# Substitutions in a nanobody against a DUF1801 domain-containing protein

The target is a bacterial DUF1801 domain-containing protein: MQRKLDSPEAYRKAVPEHQKELFEKVRAAIFEAVPEIEEINEFGMLGYPGLANLAAQKHHVSLYVLPEILAKHKDRFPGTSCGKSCLRFKKADQADSEKLVKLLKEVRKTRLARE

The starting nanobody, numbered sequentially along the chain rather than by an antibody scheme: QVQLQESGGGLVQAGGSLRLSCAASGGDFDDYGMGWFRQAPGKEREFVAASNPGGDSTYYADSVRGRFTISRDNAKNTVYLEMNSLKPEDTAVYYCAAMDYVEGAYSNDRFYDFWGQGTQVTVSS

Folding the sequences together gives this model.
Amino acid sequence: MQRKLDSPEAYRKAVPEHQKELFEKVRAAIFEAVPEIEEINEFGMLGYPGLANLAAQKHHVSLYVLPEILAKHKDRFPGTSCGKSCLRFKKADQADSEKLVKLLKEVRKTRLARE
Amino acid sequence: QVQLQESGGGLVQAGGSLRLSCAASGGDFDDYGMGWFRQAPGKEREFVAASNPGGDSTYYADSVRGRFTISRDNAKNTVYLEMNSLKPEDTAVYYCAAMDYVEGAYSNDRFYDFWGQGTQVTVSS
Repeated sequence: MQRKLDSPEAYRKAVPEHQKELFEKVRAAIFEAVPEIEEINEFGMLGYPGLANLAAQKHHVSLYVLPEILAKHKDRFPGTSCGKSCLRFKKADQADSEKLVKLLKEVRKTRLARE
Repeated sequence: QVQLQESGGGLVQAGGSLRLSCAASGGDFDDYGMGWFRQAPGKEREFVAASNPGGDSTYYADSVRGRFTISRDNAKNTVYLEMNSLKPEDTAVYYCAAMDYVEGAYSNDRFYDFWGQGTQVTVSS
């Protein structure tokens, strides 16, 4: 999704129906990993300061995280496309919640240690 | 997985011109936004130029606007940076990068997932 919206709730409502299950599964892992995390709009996507960015793209859902942590976890998500800072999920079963939570907790821990 | 390789860097005198090329392979080039970034010694990497997937929307850092032109040829899976009126302060390693295009994010390098190895441009006075 490539448009600016007024709030995180508006962004979520605009996610295409065929992607909603996948998108909400990844989003749920973010809140499970860091229940107190702030959710904002930034850069035309959802932002979770100090943790991640989440976007519904034309053909996949993208989760942007700290590259050095992503590199440690990328092989745990078979079937996904992974770049330097982004995991790309096409189907909900590619987005294993337990593995996502583990990755996200490590991102949070690493960011806090650097503060 | 898209792979990117820059070429066309070199040494040029101030006021001169240079054209960089970035060849993409291993992915659906037409789906990506493409960008050029640069990093001078001792400085942070900075945005230079970006193109949406269609090539019909282009963006430039203020420091290069009017002098540099980004273009792309989707049939050849190649993006270009034409650099004119070069200045010594343009000296840097230039990187080609690709992103899942989001217009709000085109100037932020953290949303570019695939990167070339860089090509050196040196502008002598």

All structures and binding changes here are computed by a predictive model, and none is measured.

## D100G

The binder's Asp100, in CDR3, rests against the target's Gln57, hydrogen-bonds to His60 and forms a salt bridge with Arg88. Does predicted binding get worse or better with D100G?

Much worse, and the model cannot place the binder reliably. Glycine has no side chain to make these contacts, and its flexibility may also loosen the loop.

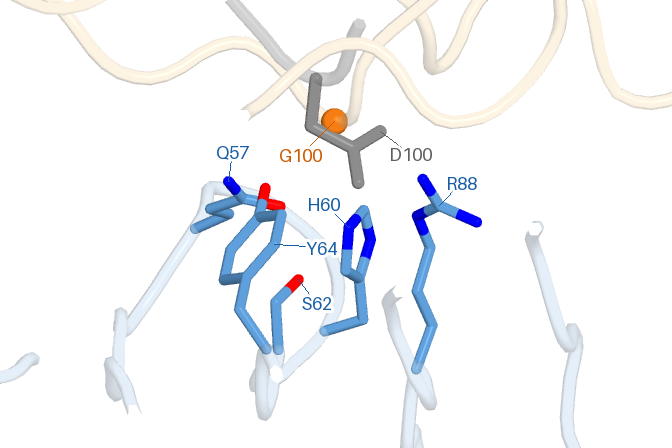
D100G near the target's Gln57, His60 and Arg88, with the old side chain gray, the new one orange and target residues blue. In every panel, a dashed line is a polar contact in that particular model; the text counts only contacts that most of the models share.

## F111Y

The binder's Phe111, also in CDR3, nestles among the target's Phe43, Met45, Asn53 and Tyr64. How would F111Y change the interaction?

It is predicted to weaken it greatly, leaving no dependable pose. Tyrosine adds only a hydroxyl, so this largely nonpolar pocket probably lacks either room or a partner for that group.

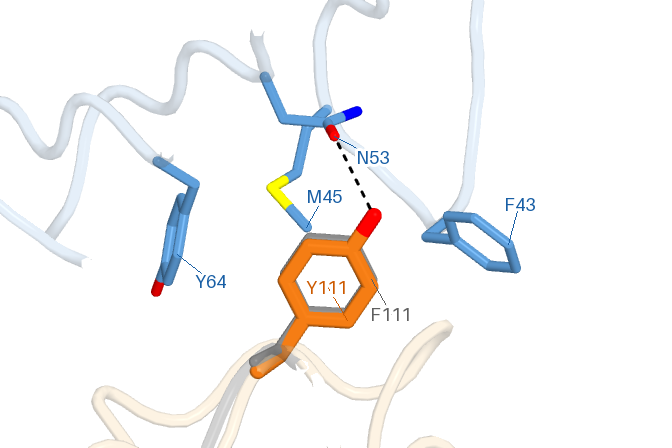
F111Y among the target's Phe43, Met45, Asn53 and Tyr64.

## F111Y and F114L

This design pairs tyrosine at the binder's 111 with leucine in place of Phe114, which lies against the target's Gly83 and Arg88. Can it out-bind the parent sequence?

No, it falls far short in the prediction, and its placement is uncertain. F111Y alone causes a similar loss, so we learn little about leucine.

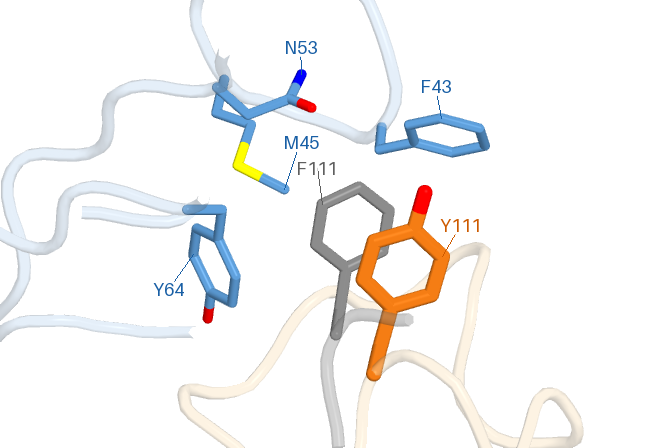
F111Y with the target's Phe43, Met45, Asn53 and Tyr64.

## D100Q

Glutamine now replaces the binder's Asp100, the partner of the target's His60 and Arg88. Is D100Q harmful or helpful to the complex?

Very harmful, the model predicts, with no convincing arrangement of the chains. Glutamine can hydrogen-bond but is longer and neutral, which suggests that aspartate's charge or short reach matters.

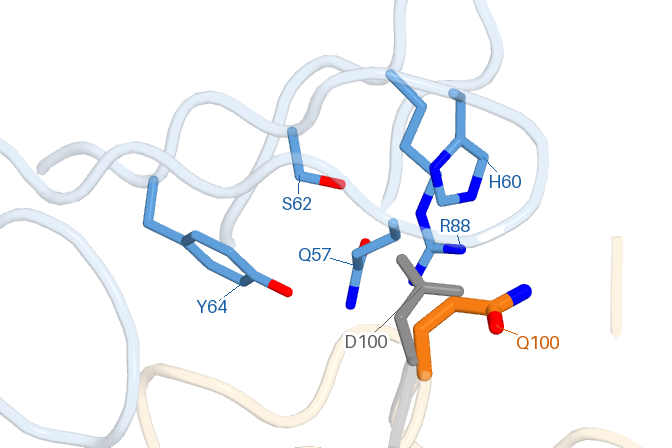
D100Q beside the target's Gln57, His60 and Arg88.

## R110F and D113A

In CDR3, the binder's Arg110 hydrogen-bonds to the target's Asn53 and, through its backbone, to Ser85. Asp113 hydrogen-bonds along the target's Gly83 to Cys86 and pairs with Arg88. How do R110F and D113A alter recognition?

Predicted recognition improves, and this design becomes the parent sequence. Phe110 keeps the backbone bond and settles against the target's Tyr64, Val65 and Ser85, while Ala113 retains only a backbone bond to Lys84. The binder's Tyr32 gains a hydrogen bond to Arg88, and its Tyr101 loses one to the target's Gln2. New nonpolar packing may outweigh the lost polar contacts, though neither substitution can be credited alone.

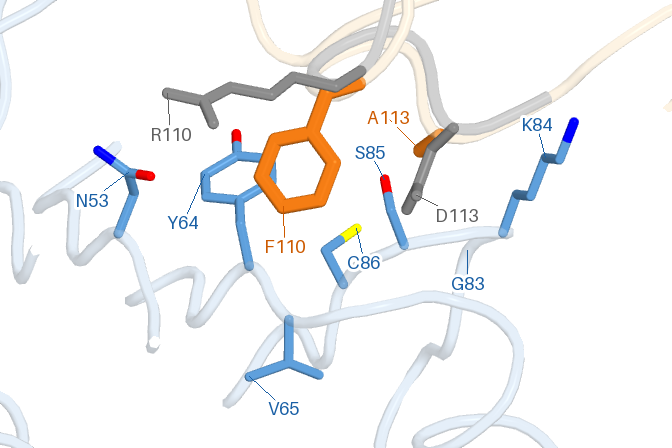
R110F and D113A near the target's Tyr64, Val65, Lys84 and Ser85.

## F111W and F114G

Tryptophan replaces the binder's Phe111 in the pocket by the target's Met45 and Tyr64, and glycine removes the Phe114 ring from Gly83 and Arg88. Is binding expected to get worse or better?

Far worse, and no trustworthy pose emerges. Tryptophan may crowd the pocket while glycine gives up packing, and either could be responsible.

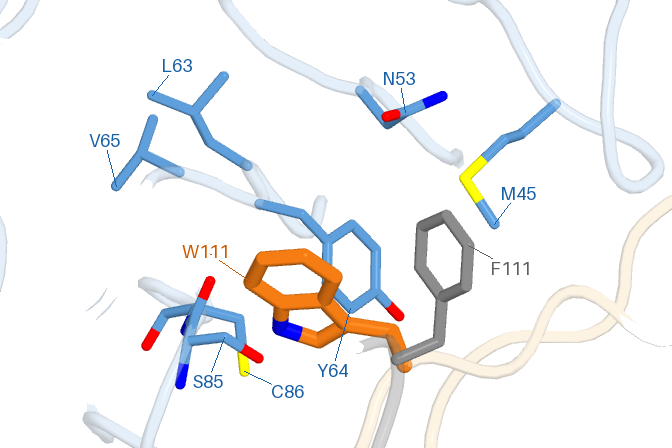
F111W laid onto the parent's pose, near the target's Met45, Asn53 and Tyr64.

## F110E and A113D

The binder's Phe110 covers the target's Tyr64, Val65 and Ser85, while Ala113 holds Lys84 by its backbone. How would F110E with A113D change the interaction?

It would weaken it sharply, according to the model. Asp113 recovers its salt bridge to the target's Arg88 and several hydrogen bonds, but Glu110 keeps only the backbone bond to Ser85, and the binder's Tyr32 lets go of Arg88. The restored polar contacts apparently cannot make up for a charge replacing the ring.

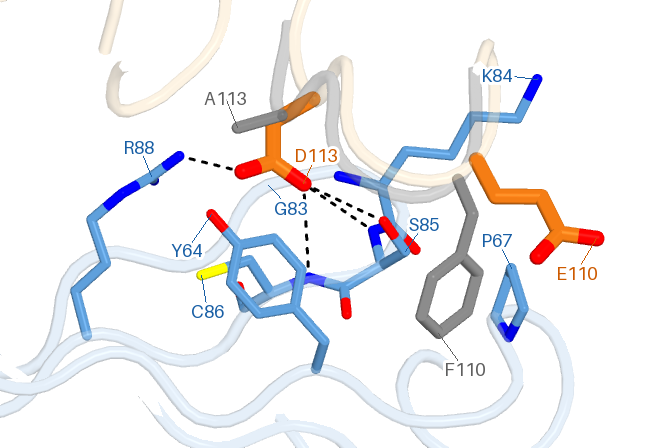
F110E and A113D near the target's Tyr64, Ser85 and Arg88.

## N108D

The binder's Asn108, in CDR3, only grazes the target's Phe43. Can the N108D variant out-bind the parent sequence?

No, its predicted binding falls short. Asp108 makes no lasting contact, although the binder's Val102 and Ala105 now lean on Phe43. A negative charge is probably a poor neighbor for this nonpolar ring.

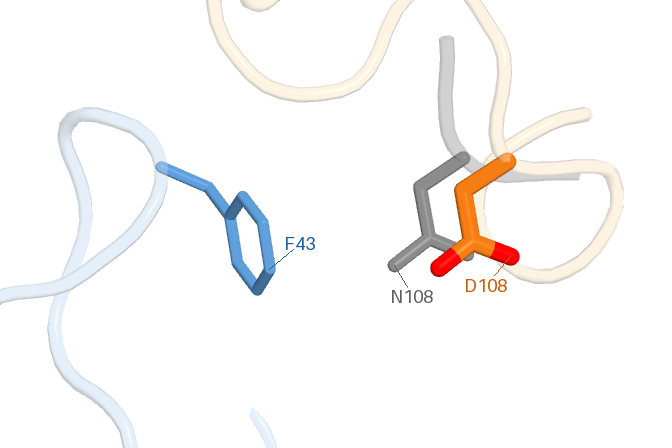
N108D beside the target's Phe43.

## V102S and A113W

The binder's Val102, in CDR3, sits against the target's Gly44 and Met45, and Ala113 makes its backbone bond to Lys84. Are V102S and A113W harmful or helpful together?

Strongly harmful in the prediction, and the binder adopts a different pose. Ser102 has no stable contact, while Trp113 lies against the target's Val65, Leu66, Pro67 and Arg111. Tryptophan may be too bulky for the original site, and serine gives up nonpolar contact.

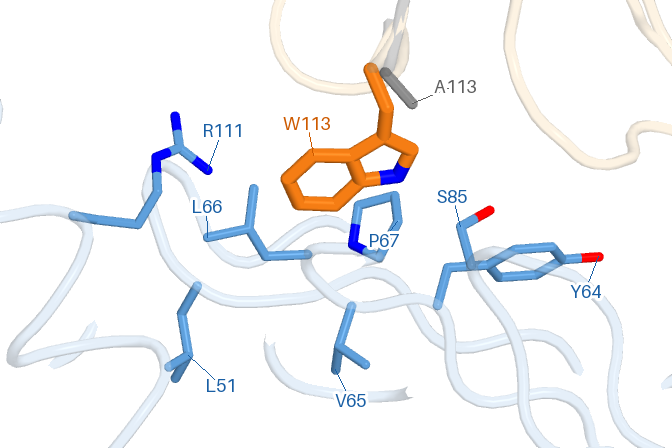
A113W near the target's Val65, Leu66, Pro67 and Arg111, with the old binder laid onto the new pose.

## F111W and F114H

Tryptophan again replaces the binder's Phe111 beside the target's Phe43 and Tyr64, now with histidine replacing Phe114 against Gly83 and Arg88. How does this alter recognition?

Modelled recognition worsens greatly, and the binder's position is unresolved. Keeping a ring at 114 brings no rescue, which casts suspicion on the shared tryptophan without isolating it.

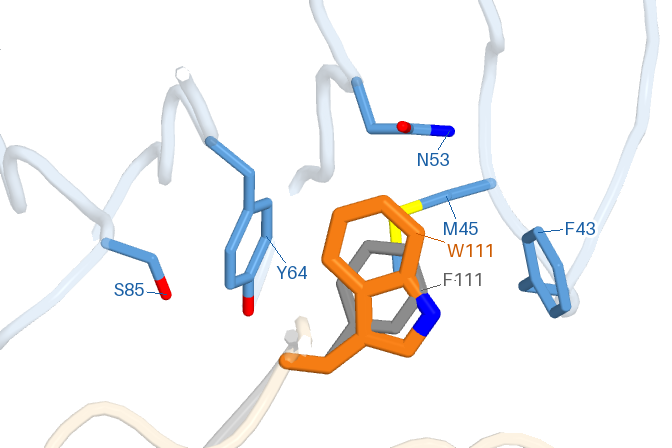
F111W laid onto the parent's pose, among the target's Phe43, Met45, Asn53 and Tyr64.

## F110T

Threonine replaces the binder's Phe110, whose ring meets the target's Tyr64, Val65 and Ser85. Does binding get worse or better?

Much worse, most likely, as the model finds no reliable pose. A small polar side chain presumably cannot cover the same surface, and this single substitution supports a role for the ring.

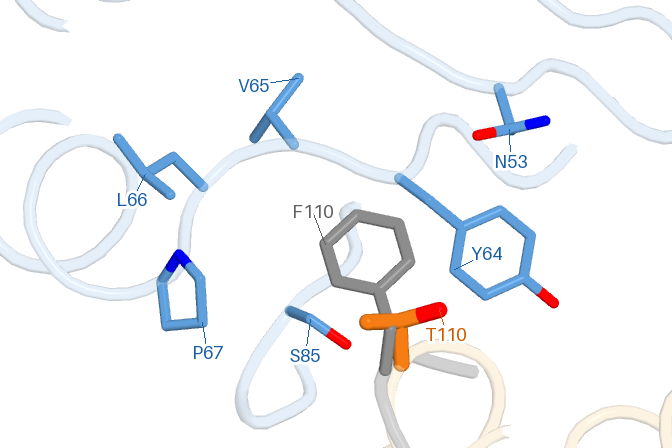
F110T laid onto the parent's pose, near the target's Tyr64, Val65 and Ser85.

## D100M

In the parent sequence, the binder's Asp100 touches the target's Gln57 and pairs with Arg88. How would D100M change the interaction?

It is expected to weaken it severely, with no credible placement. Methionine offers packing but no charge. Together with glycine and glutamine, it points to the salt bridge as the feature that counts.

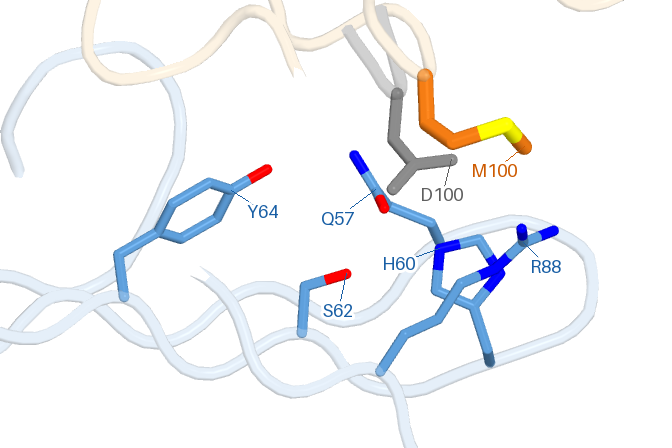
D100M beside the target's Gln57, His60 and Arg88.

## A113I and F114M

The binder's Ala113 bonds to the backbone of the target's Lys84, and Phe114 rests on Gly83 and Arg88. Can A113I with F114M out-bind the parent sequence?

No, the pair is predicted to fall short. Ile113 keeps the backbone bond and adds packing against Gly83, Cys86 and Arg88, but Met114 finds no regular partner. The binder's Tyr32 also loses Arg88, and its Trp115 loses Lys84. These losses plausibly exceed what isoleucine adds.

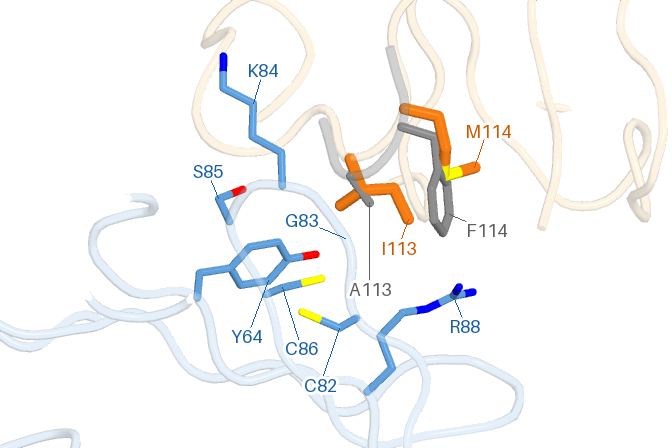
A113I and F114M near the target's Gly83, Lys84, Cys86 and Arg88.

## A113Q

Here only the binder's Ala113 changes, a residue whose sole contact is the backbone bond to the target's Lys84. Is A113Q harmful or helpful?

Helpful, the model predicts, and the substitution is carried forward. Gln113 fits against the target's Tyr64, Gly83, Ser85 and Cys86, hydrogen-bonding to the backbone from Lys84 to Cys86 and to the Ser85 side chain. The binder's Tyr101 regains Gln2, while its Trp115 leaves Lys84. A flexible, neutral amide seems well suited to this loop's exposed backbone.

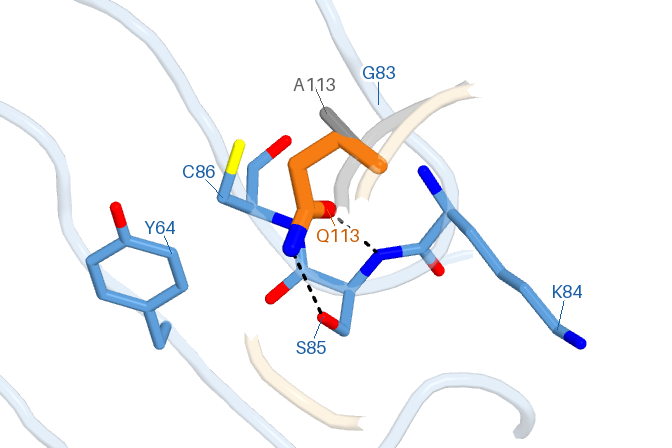
A113Q against the target's Tyr64 and Gly83 to Cys86.

## A105G and F110L

The binder's Ala105, in CDR3, just brushes the target's Phe43, while Phe110 lies on Tyr64, Val65 and Ser85. How do A105G and F110L alter recognition?

Predicted recognition becomes far poorer, with no well-defined pose. Leucine is nonpolar but may not match a flat ring, and glycine may loosen the loop. Their effects cannot be separated.

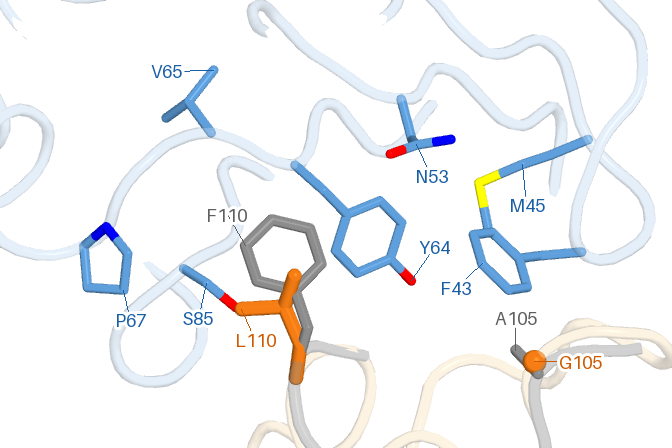
A105G and F110L near the target's Phe43, Tyr64, Val65 and Ser85.

## Y101W and N108V

The binder's Tyr101, in CDR3, touches the target's Gln2 and bonds to it through the backbone, while Asn108 skims Phe43. Does binding get worse or better with Y101W and N108V?

Better, most likely, and both enter the parent sequence. Val108 now packs against Phe43, whereas Trp101 leaves Gln2 and only lightly meets the target's Gln57. A nonpolar partner for Phe43 would fit the earlier loss with aspartate, but tryptophan may contribute too.

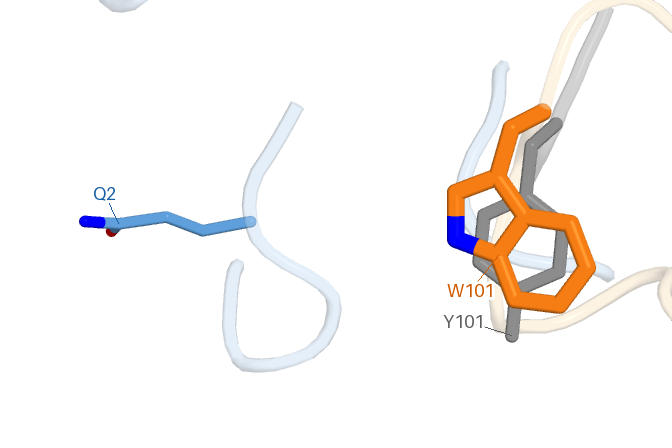
Y101W with the target's Gln2.

## Q113H

The binder's Gln113 touches the target's Tyr64 and hydrogen-bonds along Lys84 to Cys86. How would Q113H change the interaction?

It would weaken it greatly in the model. His113 contacts Gly83, Cys86 and Arg88, but of the hydrogen bonds only the backbone link to Lys84 survives, and the binder's Phe114 slips off Gly83. The rigid ring probably cannot reproduce the amide's bonding geometry.

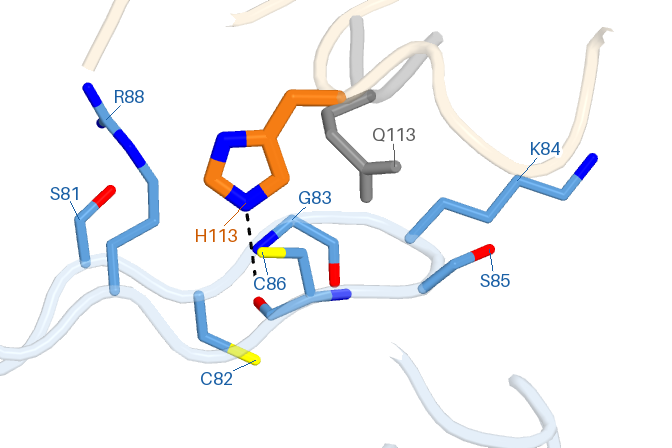
Q113H near the target's Gly83, Lys84, Cys86 and Arg88.

## G104Y and F111L

The binder's Gly104, in CDR3, sits at the edge of the target's Phe43 and Gly44, and Phe111 fills the pocket of Phe43, Met45, Asn53 and Tyr64. Can G104Y with F111L out-bind the parent sequence?

No, it is predicted to fall far short. Tyr104 reaches the target's Gln2 and Lys4, but Leu111 touches only Phe43 and Tyr64. The binder's Ala105 gains Phe43, while Val102 loses Gly44 and Met45, and Gln113 loses Gly83. An underfilled pocket, a loop displaced by tyrosine, or both could explain this.

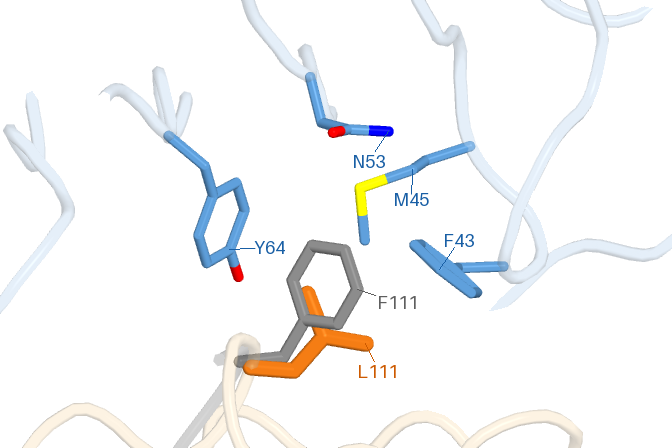
F111L among the target's Phe43, Met45, Asn53 and Tyr64.

## What this target wants from a binder

The best design carries Y101W, N108V, R110F and D113Q. Its modelled interface is confident, and it is predicted to bind far better than the starting nanobody.

Its sequence is: QVQLQESGGGLVQAGGSLRLSCAASGGDFDDYGMGWFRQAPGKEREFVAASNPGGDSTYYADSVRGRFTISRDNAKNTVYLEMNSLKPEDTAVYYCAAMDWVEGAYSVDFFYQFWGQGTQVTVSS

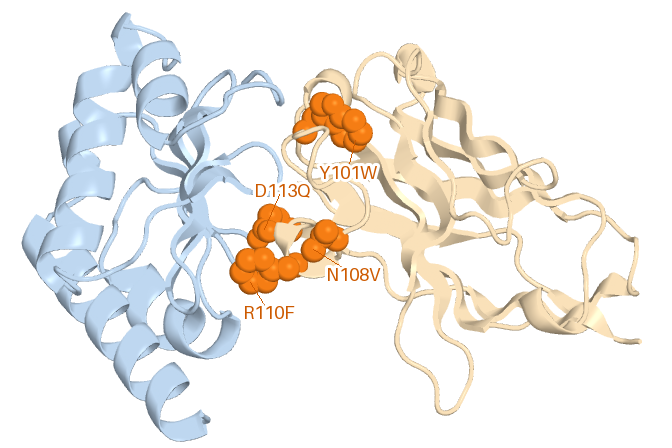
The final complex, with the target pale blue, the binder pale orange and side chains that differ from the start as orange spheres.

The predictions favor an interface carried by the binder's CDR3. They call for aspartate at 100 to meet the target's Arg88 and His60, phenylalanine at 111 in the pocket of Phe43, Met45, Asn53 and Tyr64, and another phenylalanine at 110 over Tyr64 and Val65. At 113 they favor glutamine, which hydrogen-bonds along the target's Lys84 to Cys86.

Valines at the binder's 102 and 108 supply nonpolar contact with the target's Phe43 to Met45, and Phe114 covers Gly83. Support for these, and for Trp101, is less direct because each changed only alongside another substitution.

The predictions argue against removing the charge at 100, altering the ring at 111 even by a hydroxyl, shrinking the side chain at 110, placing an acid at 108 or 110, and putting a rigid ring at 113.